The binder covered a largely helical patch on D-lactate dehydratase from Chytriomyces confervae, where leucine, valine, alanine and proline side chains lay among lysines and a glutamine.

Target sequence: MKSILFILTNHADLGTTGKKTGFWISEVAHPYNFLKDKYKLVFASPLGGPSPVDPGSLEAHADDAEVKTFLADPVAQKLVATTVVLNTLDPKDFDAVLYPGGHGPMYDLAVDAFSLGFAARMYEQNKIVAALCHGPAGIADVKLSDGSFLVSGKNVTGFANTEEDAVQLSAFMPFLLEDKLKQNGGVYTKKGDWASYVVVDGRLVTGQNPASGHELAKKLHEMLG

Starting minibinder, 63 residues: REEQIRELKEMLEELLDEGYEFLEAWVEIIEYFVEKYGDEFDAVELYQDQEYYYEEYKRRKAQ

Co-folded model of the target and the binder:
């Protein structure tokens, strides 16, 4: 059975807003529910242990049956509460890595040397590297062994500047994700705000926003299955 | 509903008093609720108040 690694944030503070953040609940729940019966799923984070959920995502998805199923799944909740310490894992043991979004990744995964190196090794071992929403923050600064950015010359997407403006958080972000992807040489494209959009460039798979979770999970299965 | 919340608080206190870590206790409670209630409880609603239940426990024990 092939293995998929979810790399989750440990970061809970949404900049200087006084609000909390973390991973966006649907972006983990939707892929998890689809993939859990098909693949071995491992959850890891830079520090290990609990990964925080963005409280706003619970409100936004209060009526989402898949989110309800995820939160009522004891196996899933144990995975989130007891994530593996990322630096104990070896890329050779996984067939794909997925970076779910939420604003947490913008603050920790974007600059975590082990996570950046892990993604580089995954890609260079011909494994799938996937991310959606703000998850691409965890891969935007990944450098390959030749010193080039992973995203350079690649078709990519991620949470758009217009979407960050729409949620009124642009001023609180350490950087704008769309801009960072372009600055590092990514060929950035998007659809309208909140539309499902997944871009595949070889083994690099990116999704624009929370609505892209199902499409991204199905693409991963198509590529692995 | 009120009965489920009372039951959750009682279970949480019992498990934490026995030495469970908070999120370990939470997983045990969810497993129990699934077995007892099936889909007749709202996991999102419970999770939204998760930190409140833990802070309430800590306040009671600090007194």
């Amino acid at each position: 059975m092939k293995s998929i690694l979810f790399i989750l944030t440990n970061h809970a503070d949404l900049g200087t807003t006084g609000k909390k953040t973390g991973f966006w609940i649907s972006e983990v729940a939707h892929p998890y529910n689809f993939l859990k019966d098909k693949y071995k799923l491992v959850f890891a984070s830079p520090l290990g242990g609990p990964s925080p959920v963005d409280p706003g995502s619970l409100e936004a998805h209060a009526d989402d049956a898949e989110v309800k199923t995820f939160l009522a799944d004891p196996v899933a909740q144990k995975l989130v509460a007891t994530t593996v310490v990322l630096n104990t894992l070896d890329p050779k043991d996984f067939d794909a890595v997925l970076y779910p979004g939420g604003h947490g990744p913008m603050y920790d995964l974007a600059v975590d040397a082990f996570s950046l190196g892990f993604a580089a090794r995954m890609y260079e071992q011909n494994k799938i590297v996937a991310a959606l929403c703000h998850g691409p923050a965890g891969i935007a600064d990944v450098k390959l062994s030749d010193g080039s950015f992973l995203v350079s010359g690649k078709n990519v997407t991620g949470f758009a500047n217009t979407e960050e403006d729409a949620v009124q958080l642009s001023a609180f972000m350490p950087f704008l994700l769309e801009d960072k992807l372009k600055q590092n040489g990514g060929v950035y494209t998007k659809k309208g705000d909140w539309a499902s959009y997944v871009v595949v460039d070889g083994r690099l798979v990116t999704g624009q926003n929370p609505a892209s979770g199902h499409e991204l999970a199905k693409k991963l299965h198509e590529m692995l299955g | 509903r009120e009965e489920q919340i009372r039951e959750l608080k009682e279970m949480l206190e019992e498990l934490l008093d026995e030495g469970y870590e908070f999120l370990e206790a939470w997983v045990e409670i969810i497993e129990y609720f699934v077995e007892k209630y099936g889909d007749e409880f709202d996991a999102v609603e419970l999770y939204q108040d998760q930190e409140y239940y833990y802070e309430e426990y800590k306040r009671r024990k600090a007194q």

All structures and binding effects described here were computed, not measured.

At the start, the binder's second helix laid Leu23, Val27, Ile30, Glu31 and Val34 along the target from Pro50 and Ala81 to Ala72. Its third helix set Ala43, Val44, Tyr47 and Gln48 around target Leu58 and Leu71. Each step made substitutions in the best binder so far, the reference, and was judged against it.

Glutamate 31 to aspartate with valine 44 to glycine gave a far worse predicted binder than the reference. Glu31 had rested on target Pro74, and Val44 on target Ala62, Lys68 and Leu71. The variant could not be placed reliably. Glycine removes packing surface and loosens helices, making it the likelier culprit, although the pair was not separated.

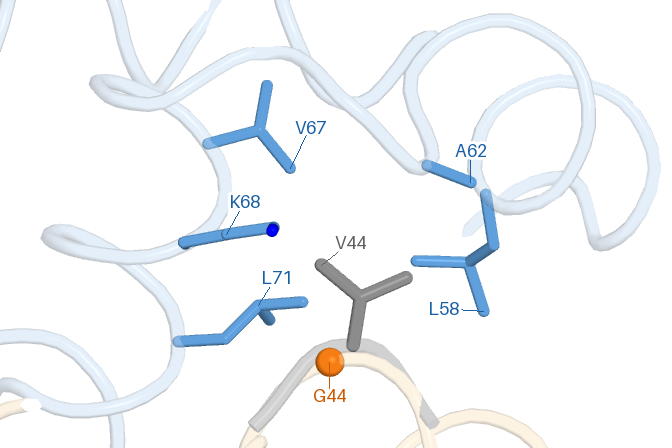
Valine 44 to glycine, overlaid on the reference pose near target Leu58, Ala62, Lys68 and Leu71, with the old side chain gray, the new residue orange and the target blue. Here and below, any dashes link polar atoms that lie close in one sampled model; the text follows the consensus of the predictions, so the two can differ.

With tyrosine 47 to phenylalanine and glutamine 48 to histidine, modelled binding was impaired. Phe47 kept the tyrosine's contacts with target Val53, Leu58 and Leu71, whereas His48 only grazed target Leu58 and Glu59, where Gln48 had packed against the leucine. Either the looser fit or the missing hydroxyl could have been responsible.

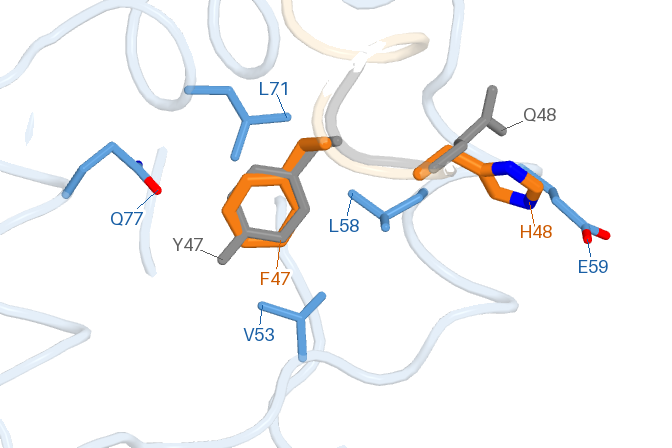
Tyrosine 47 to phenylalanine and glutamine 48 to histidine, beside target Val53, Leu58, Glu59 and Leu71.

After valine 34 to leucine and alanine 43 to asparagine, predicted binding fell sharply. Both original residues had touched target Ala72, and Ala43 also met target Leu71. No convincing complex emerged, perhaps because the larger side chains held the surfaces apart.

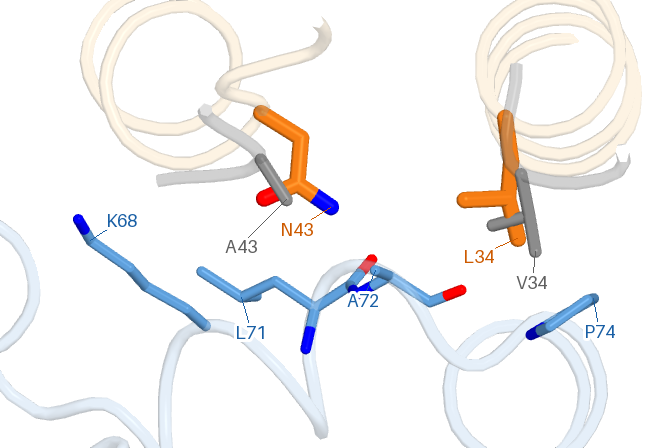
Valine 34 to leucine and alanine 43 to asparagine, near target Leu71 and Ala72.

Glutamate 31 to isoleucine with tyrosine 47 to glycine greatly lowered computed affinity. The binder's position became uncertain. Losing the ring that had spanned target Val53, Leu58 and Leu71 plausibly mattered more than the change beside target Pro74.

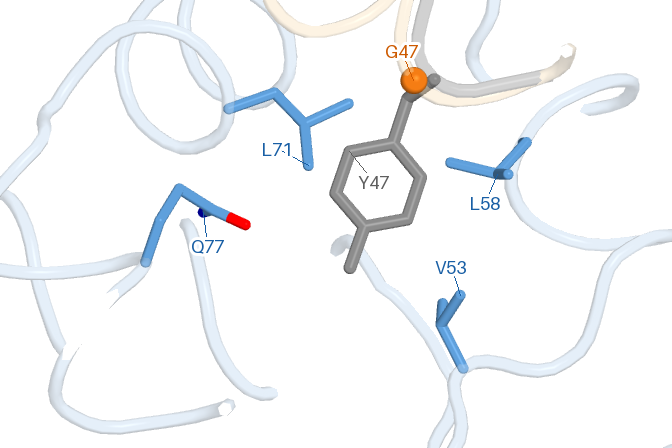
Tyrosine 47 to glycine, overlaid on the reference pose by target Val53, Leu58 and Leu71.

Isoleucine 30 to glutamine with aspartate 39 to glycine gave a better predicted binder, which became the reference. Position 30 shifted from target Ala72 to Pro74 and Gln77. Binder Trp26 now lay against target Leu71 and hydrogen-bonded to its backbone and to target Gln77, while binder Ala43 left target Ala72. Position 39 made no lasting target contact in either form, but glycine may have eased the binder's loop, so the credit could not be assigned.

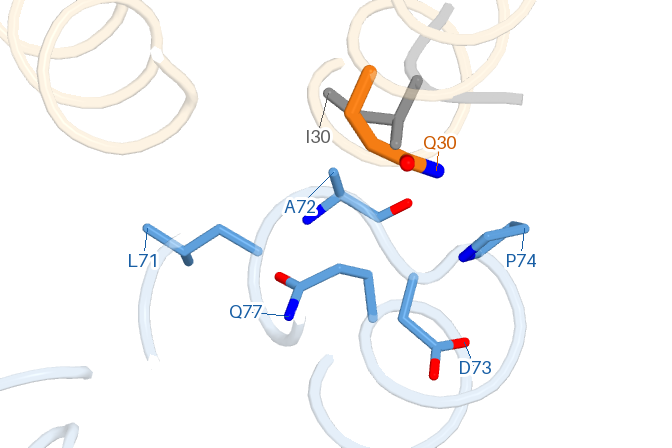
Isoleucine 30 to glutamine, beside target Ala72, Pro74 and Gln77.

With phenylalanine 41 to tyrosine, modelled binding was essentially unchanged, and the reference stood. Either ring only brushed target Ala72 from the binder's loop, presumably leaving the hydroxyl little to do. Packing gains and losses elsewhere seemed to cancel.

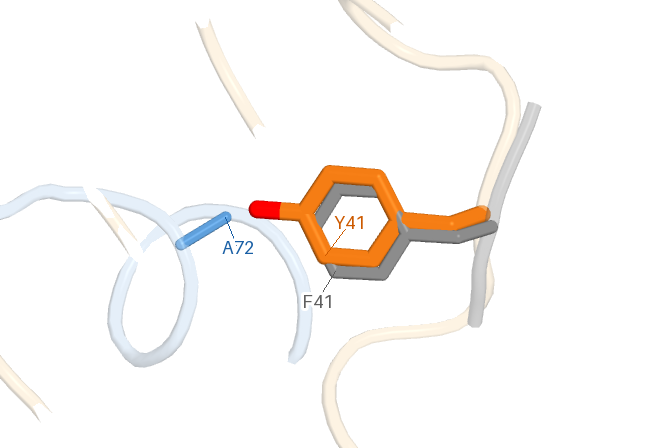
Phenylalanine 41 to tyrosine, near target Ala72.

After valine 44 to alanine and glutamate 51 to methionine, expected binding was much reduced. Val44 had fitted among target Leu58, Ala62, Lys68 and Leu71, but alanine reached only the lysine. Met51 settled on target Leu58, which the glutamate had merely skimmed, yet this apparently could not replace the valine's branched hydrophobic bulk.

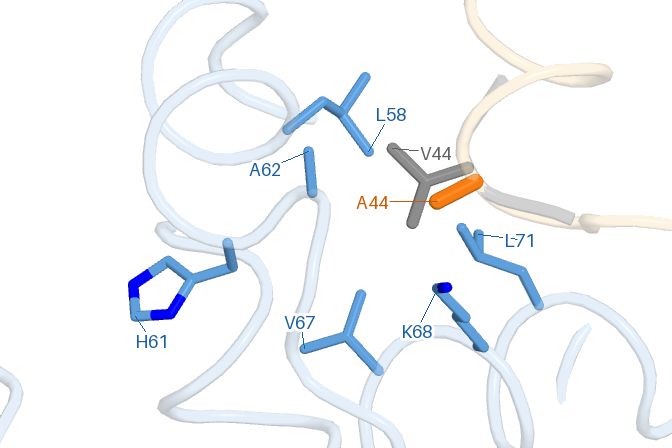
Valine 44 to alanine, among target Leu58, Ala62, Lys68 and Leu71.

Leucine 23 to methionine raised computed affinity and was carried forward. Both side chains lay on target Pro50 and Ala81. Binder Ala43 regained target Ala72, while binder Trp26 lost its backbone hydrogen bond and binder Gln30 left target Pro74. The gain belonged to this substitution alone, though the contacts did not clearly explain it. Flexible, unbranched methionine may simply have fitted better.

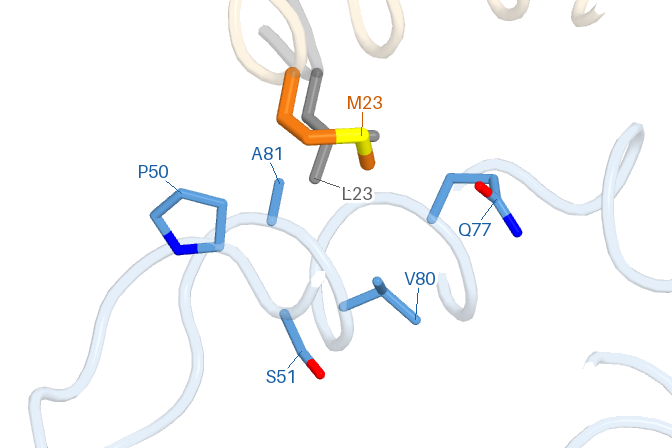
Leucine 23 to methionine, beside target Pro50, Val80 and Ala81.

Methionine 23 to glutamine with isoleucine 29 to valine made a far poorer binder in the prediction, with no dependable placement. Glutamine is about as long as methionine, but its amide probably suited nonpolar target Pro50 and Ala81 badly. Ile29 had made no steady target contact, although trimming it could have disturbed the binder's own fold.

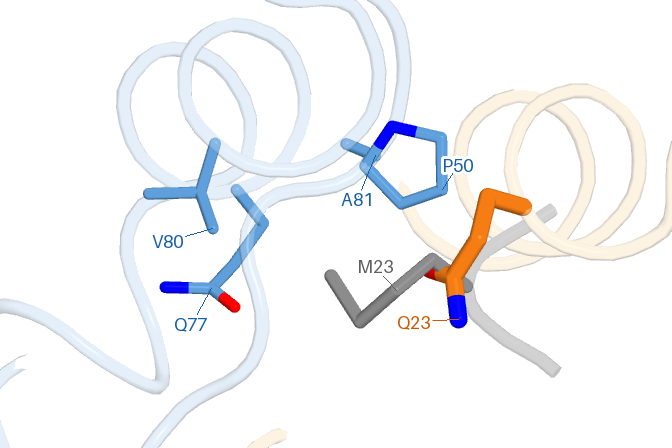
Methionine 23 to glutamine, near target Pro50, Val80 and Ala81.

With alanine 43 to tyrosine, modelled binding was severely impaired. The alanine's methyl had been tucked against target Lys68, Leu71 and Ala72, and the variant found no settled arrangement. As a lone substitution, this was good evidence that the site lacked room for a ring.

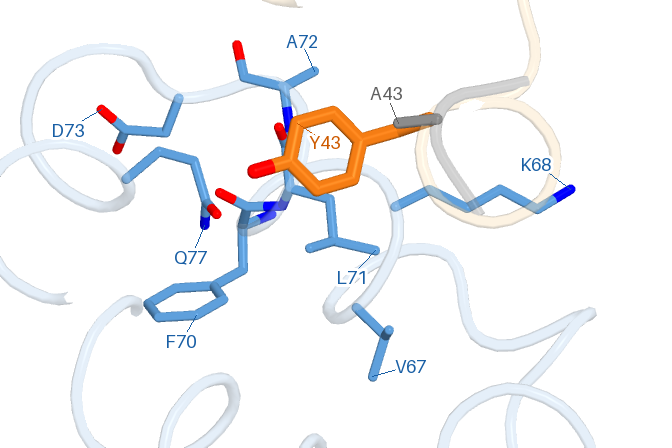
Alanine 43 to tyrosine, overlaid on the reference pose against target Lys68, Leu71 and Ala72.

After phenylalanine 41 to tryptophan and alanine 43 to phenylalanine, predicted binding dropped steeply, and the docking was again unreliable. Phe41 had been peripheral, near target Ala72, though tryptophan there may have contributed. Asparagine, tyrosine and phenylalanine at binder position 43 differed in polarity but all exceeded alanine in size, which pointed to crowding.

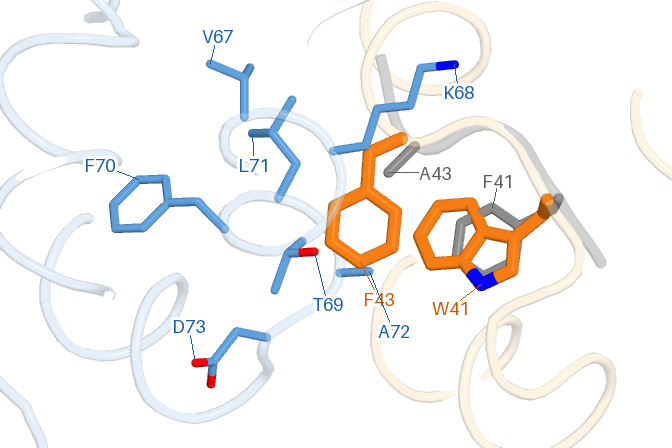
Phenylalanine 41 to tryptophan and alanine 43 to phenylalanine, overlaid on the reference pose by target Lys68, Leu71 and Ala72.

Methionine 23 to tyrosine with glutamate 51 to histidine greatly weakened computed affinity. Tyr23 kept target Pro50 and Ala81, added Pro52 and hydrogen-bonded to the backbone of Val53. However, His51 lost the glutamate's light touch on target Pro55 and Leu58, binder Ala43 left target Ala72, and binder Tyr47 left target Val53. The new ring may have displaced the third helix, a cost that even the restored backbone hydrogen bond from binder Trp26 did not offset.

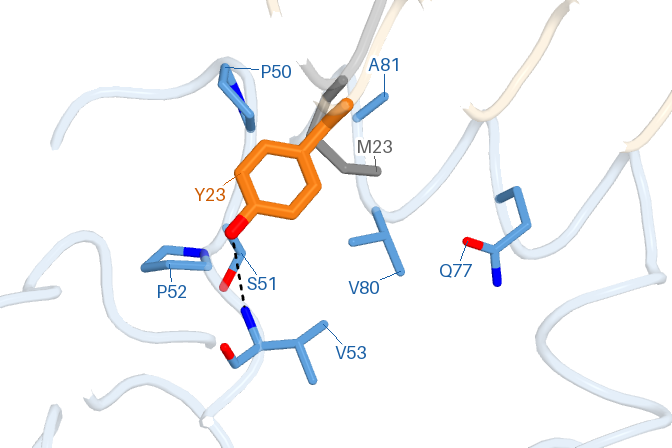
Methionine 23 to tyrosine, beside target Pro50, Pro52, Val53 and Ala81.

Glutamine 30 to isoleucine with tyrosine 54 to phenylalanine gave a better predicted binder and the next reference. Gln30 had leaned on target Gln77, whereas the restored isoleucine covered target Leu71, Ala72 and Pro74, a natural hydrophobic match. Position 54 had no persistent target contact before or after, though an indirect effect remained possible. In hindsight, the earlier gain with Gln30 may have owed more to its companion, Gly39.

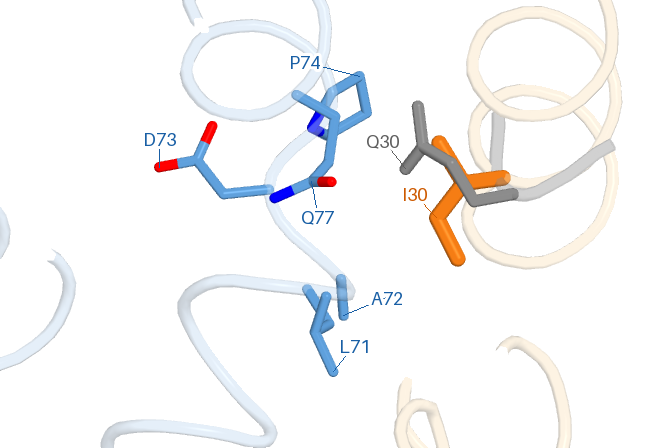
Glutamine 30 to isoleucine, beside target Leu71, Ala72, Pro74 and Gln77.

With glutamate 31 to arginine and tyrosine 47 to serine, modelled binding was badly impaired, leaving no trustworthy complex. Serine was probably too small and polar to cover target Val53, Leu58 and Leu71. The charge reversal beside target Pro74 could not be judged separately.

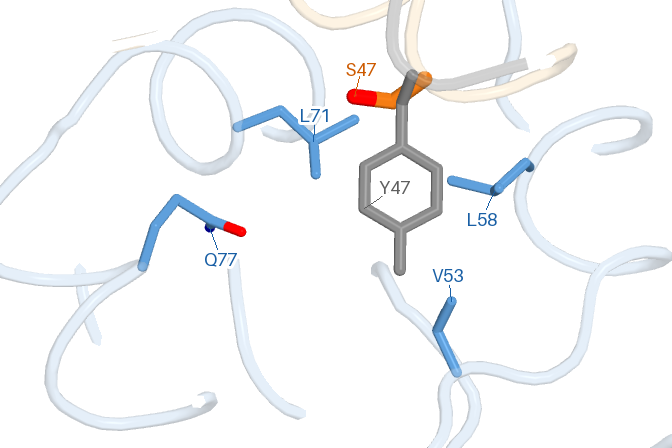
Tyrosine 47 to serine, overlaid on the reference pose near target Val53, Leu58 and Leu71.

After glutamate 31 to phenylalanine and tyrosine 47 to glutamine, expected binding was far weaker. Position 31 moved from target Pro74 to Leu58, Ala62, Lys68 and Leu71, while Gln47 left the tyrosine's site and only just reached target Gln77. Binder Met23 lost target Val80, and binder Val27 lost target Gln77 and Lys78. The binder had apparently reoriented, perhaps to bury its new ring near the vacated patch.

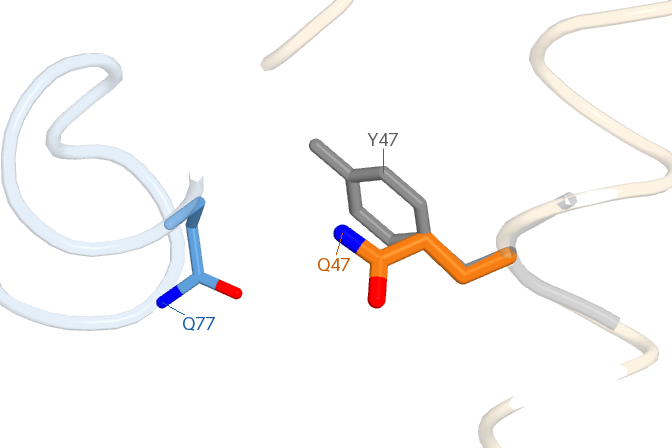
Tyrosine 47 to glutamine near target Gln77, with the old binder overlaid on the new pose.

Valine 27 to lysine sharply lowered computed affinity. The valine had nestled against target Gln77 and Lys78, and the variant had no well-defined binding mode. A long, positive side chain there could have both crowded the interface and repelled the target's lysine.

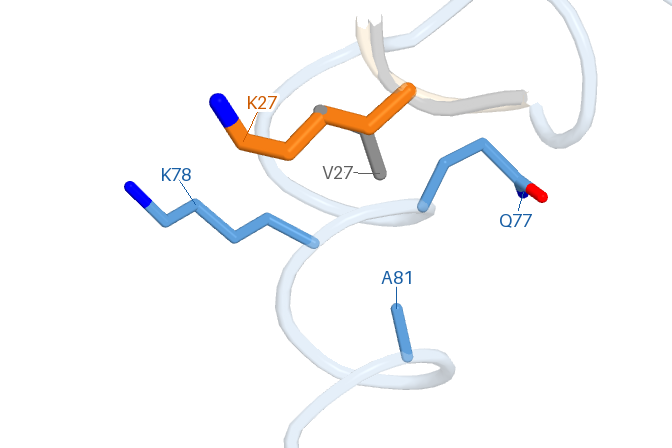
Valine 27 to lysine, overlaid on the reference pose by target Gln77, Lys78 and Ala81.

The best design came from the step that restored Ile30, and was predicted to bind far better than the start, with a confidently modelled interface. Its net substitutions were leucine 23 to methionine, aspartate 39 to glycine and tyrosine 54 to phenylalanine.

Final sequence: REEQIRELKEMLEELLDEGYEFMEAWVEIIEYFVEKYGGEFDAVELYQDQEYYFEEYKRRKAQ

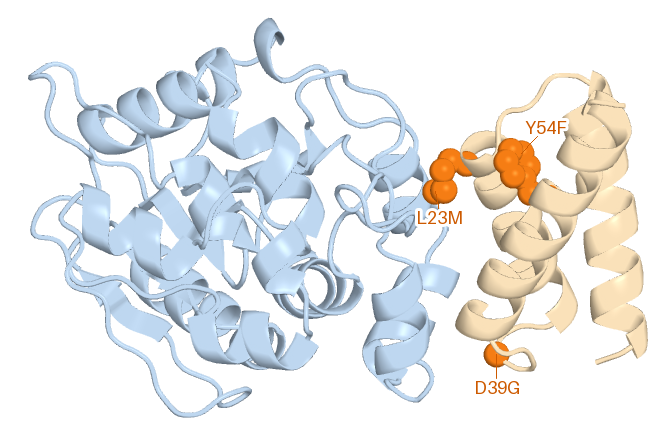
The final complex, with the target pale blue, the binder pale orange and side chains differing from the start as orange spheres.

For this target, the predictions favored a closely fitted, mostly hydrophobic face across two helices. On the binder's second helix, that meant flexible Met23 against target Pro50, Val80 and Ala81, compact Val27 against target Gln77 and Lys78, and branched Ile30 over target Leu71, Ala72 and Pro74. On the third, it meant tiny Ala43, branched Val44 and an aromatic ring at 47, preferably tyrosine, all converging on target Leu71.

Binder Trp26, hydrogen-bonded to target Gln77, and binder Asp42, in a salt bridge with target Lys68, supplied polar contacts but were never varied. Binder Glu31, Val34, Gly39 and Phe54 were also present, though none was tested alone. The predictions argued against bulk at 43 and lysine at 27 and, from paired substitutions, against shrinking 44, removing the ring at 47, or placing glutamine or tyrosine at 23.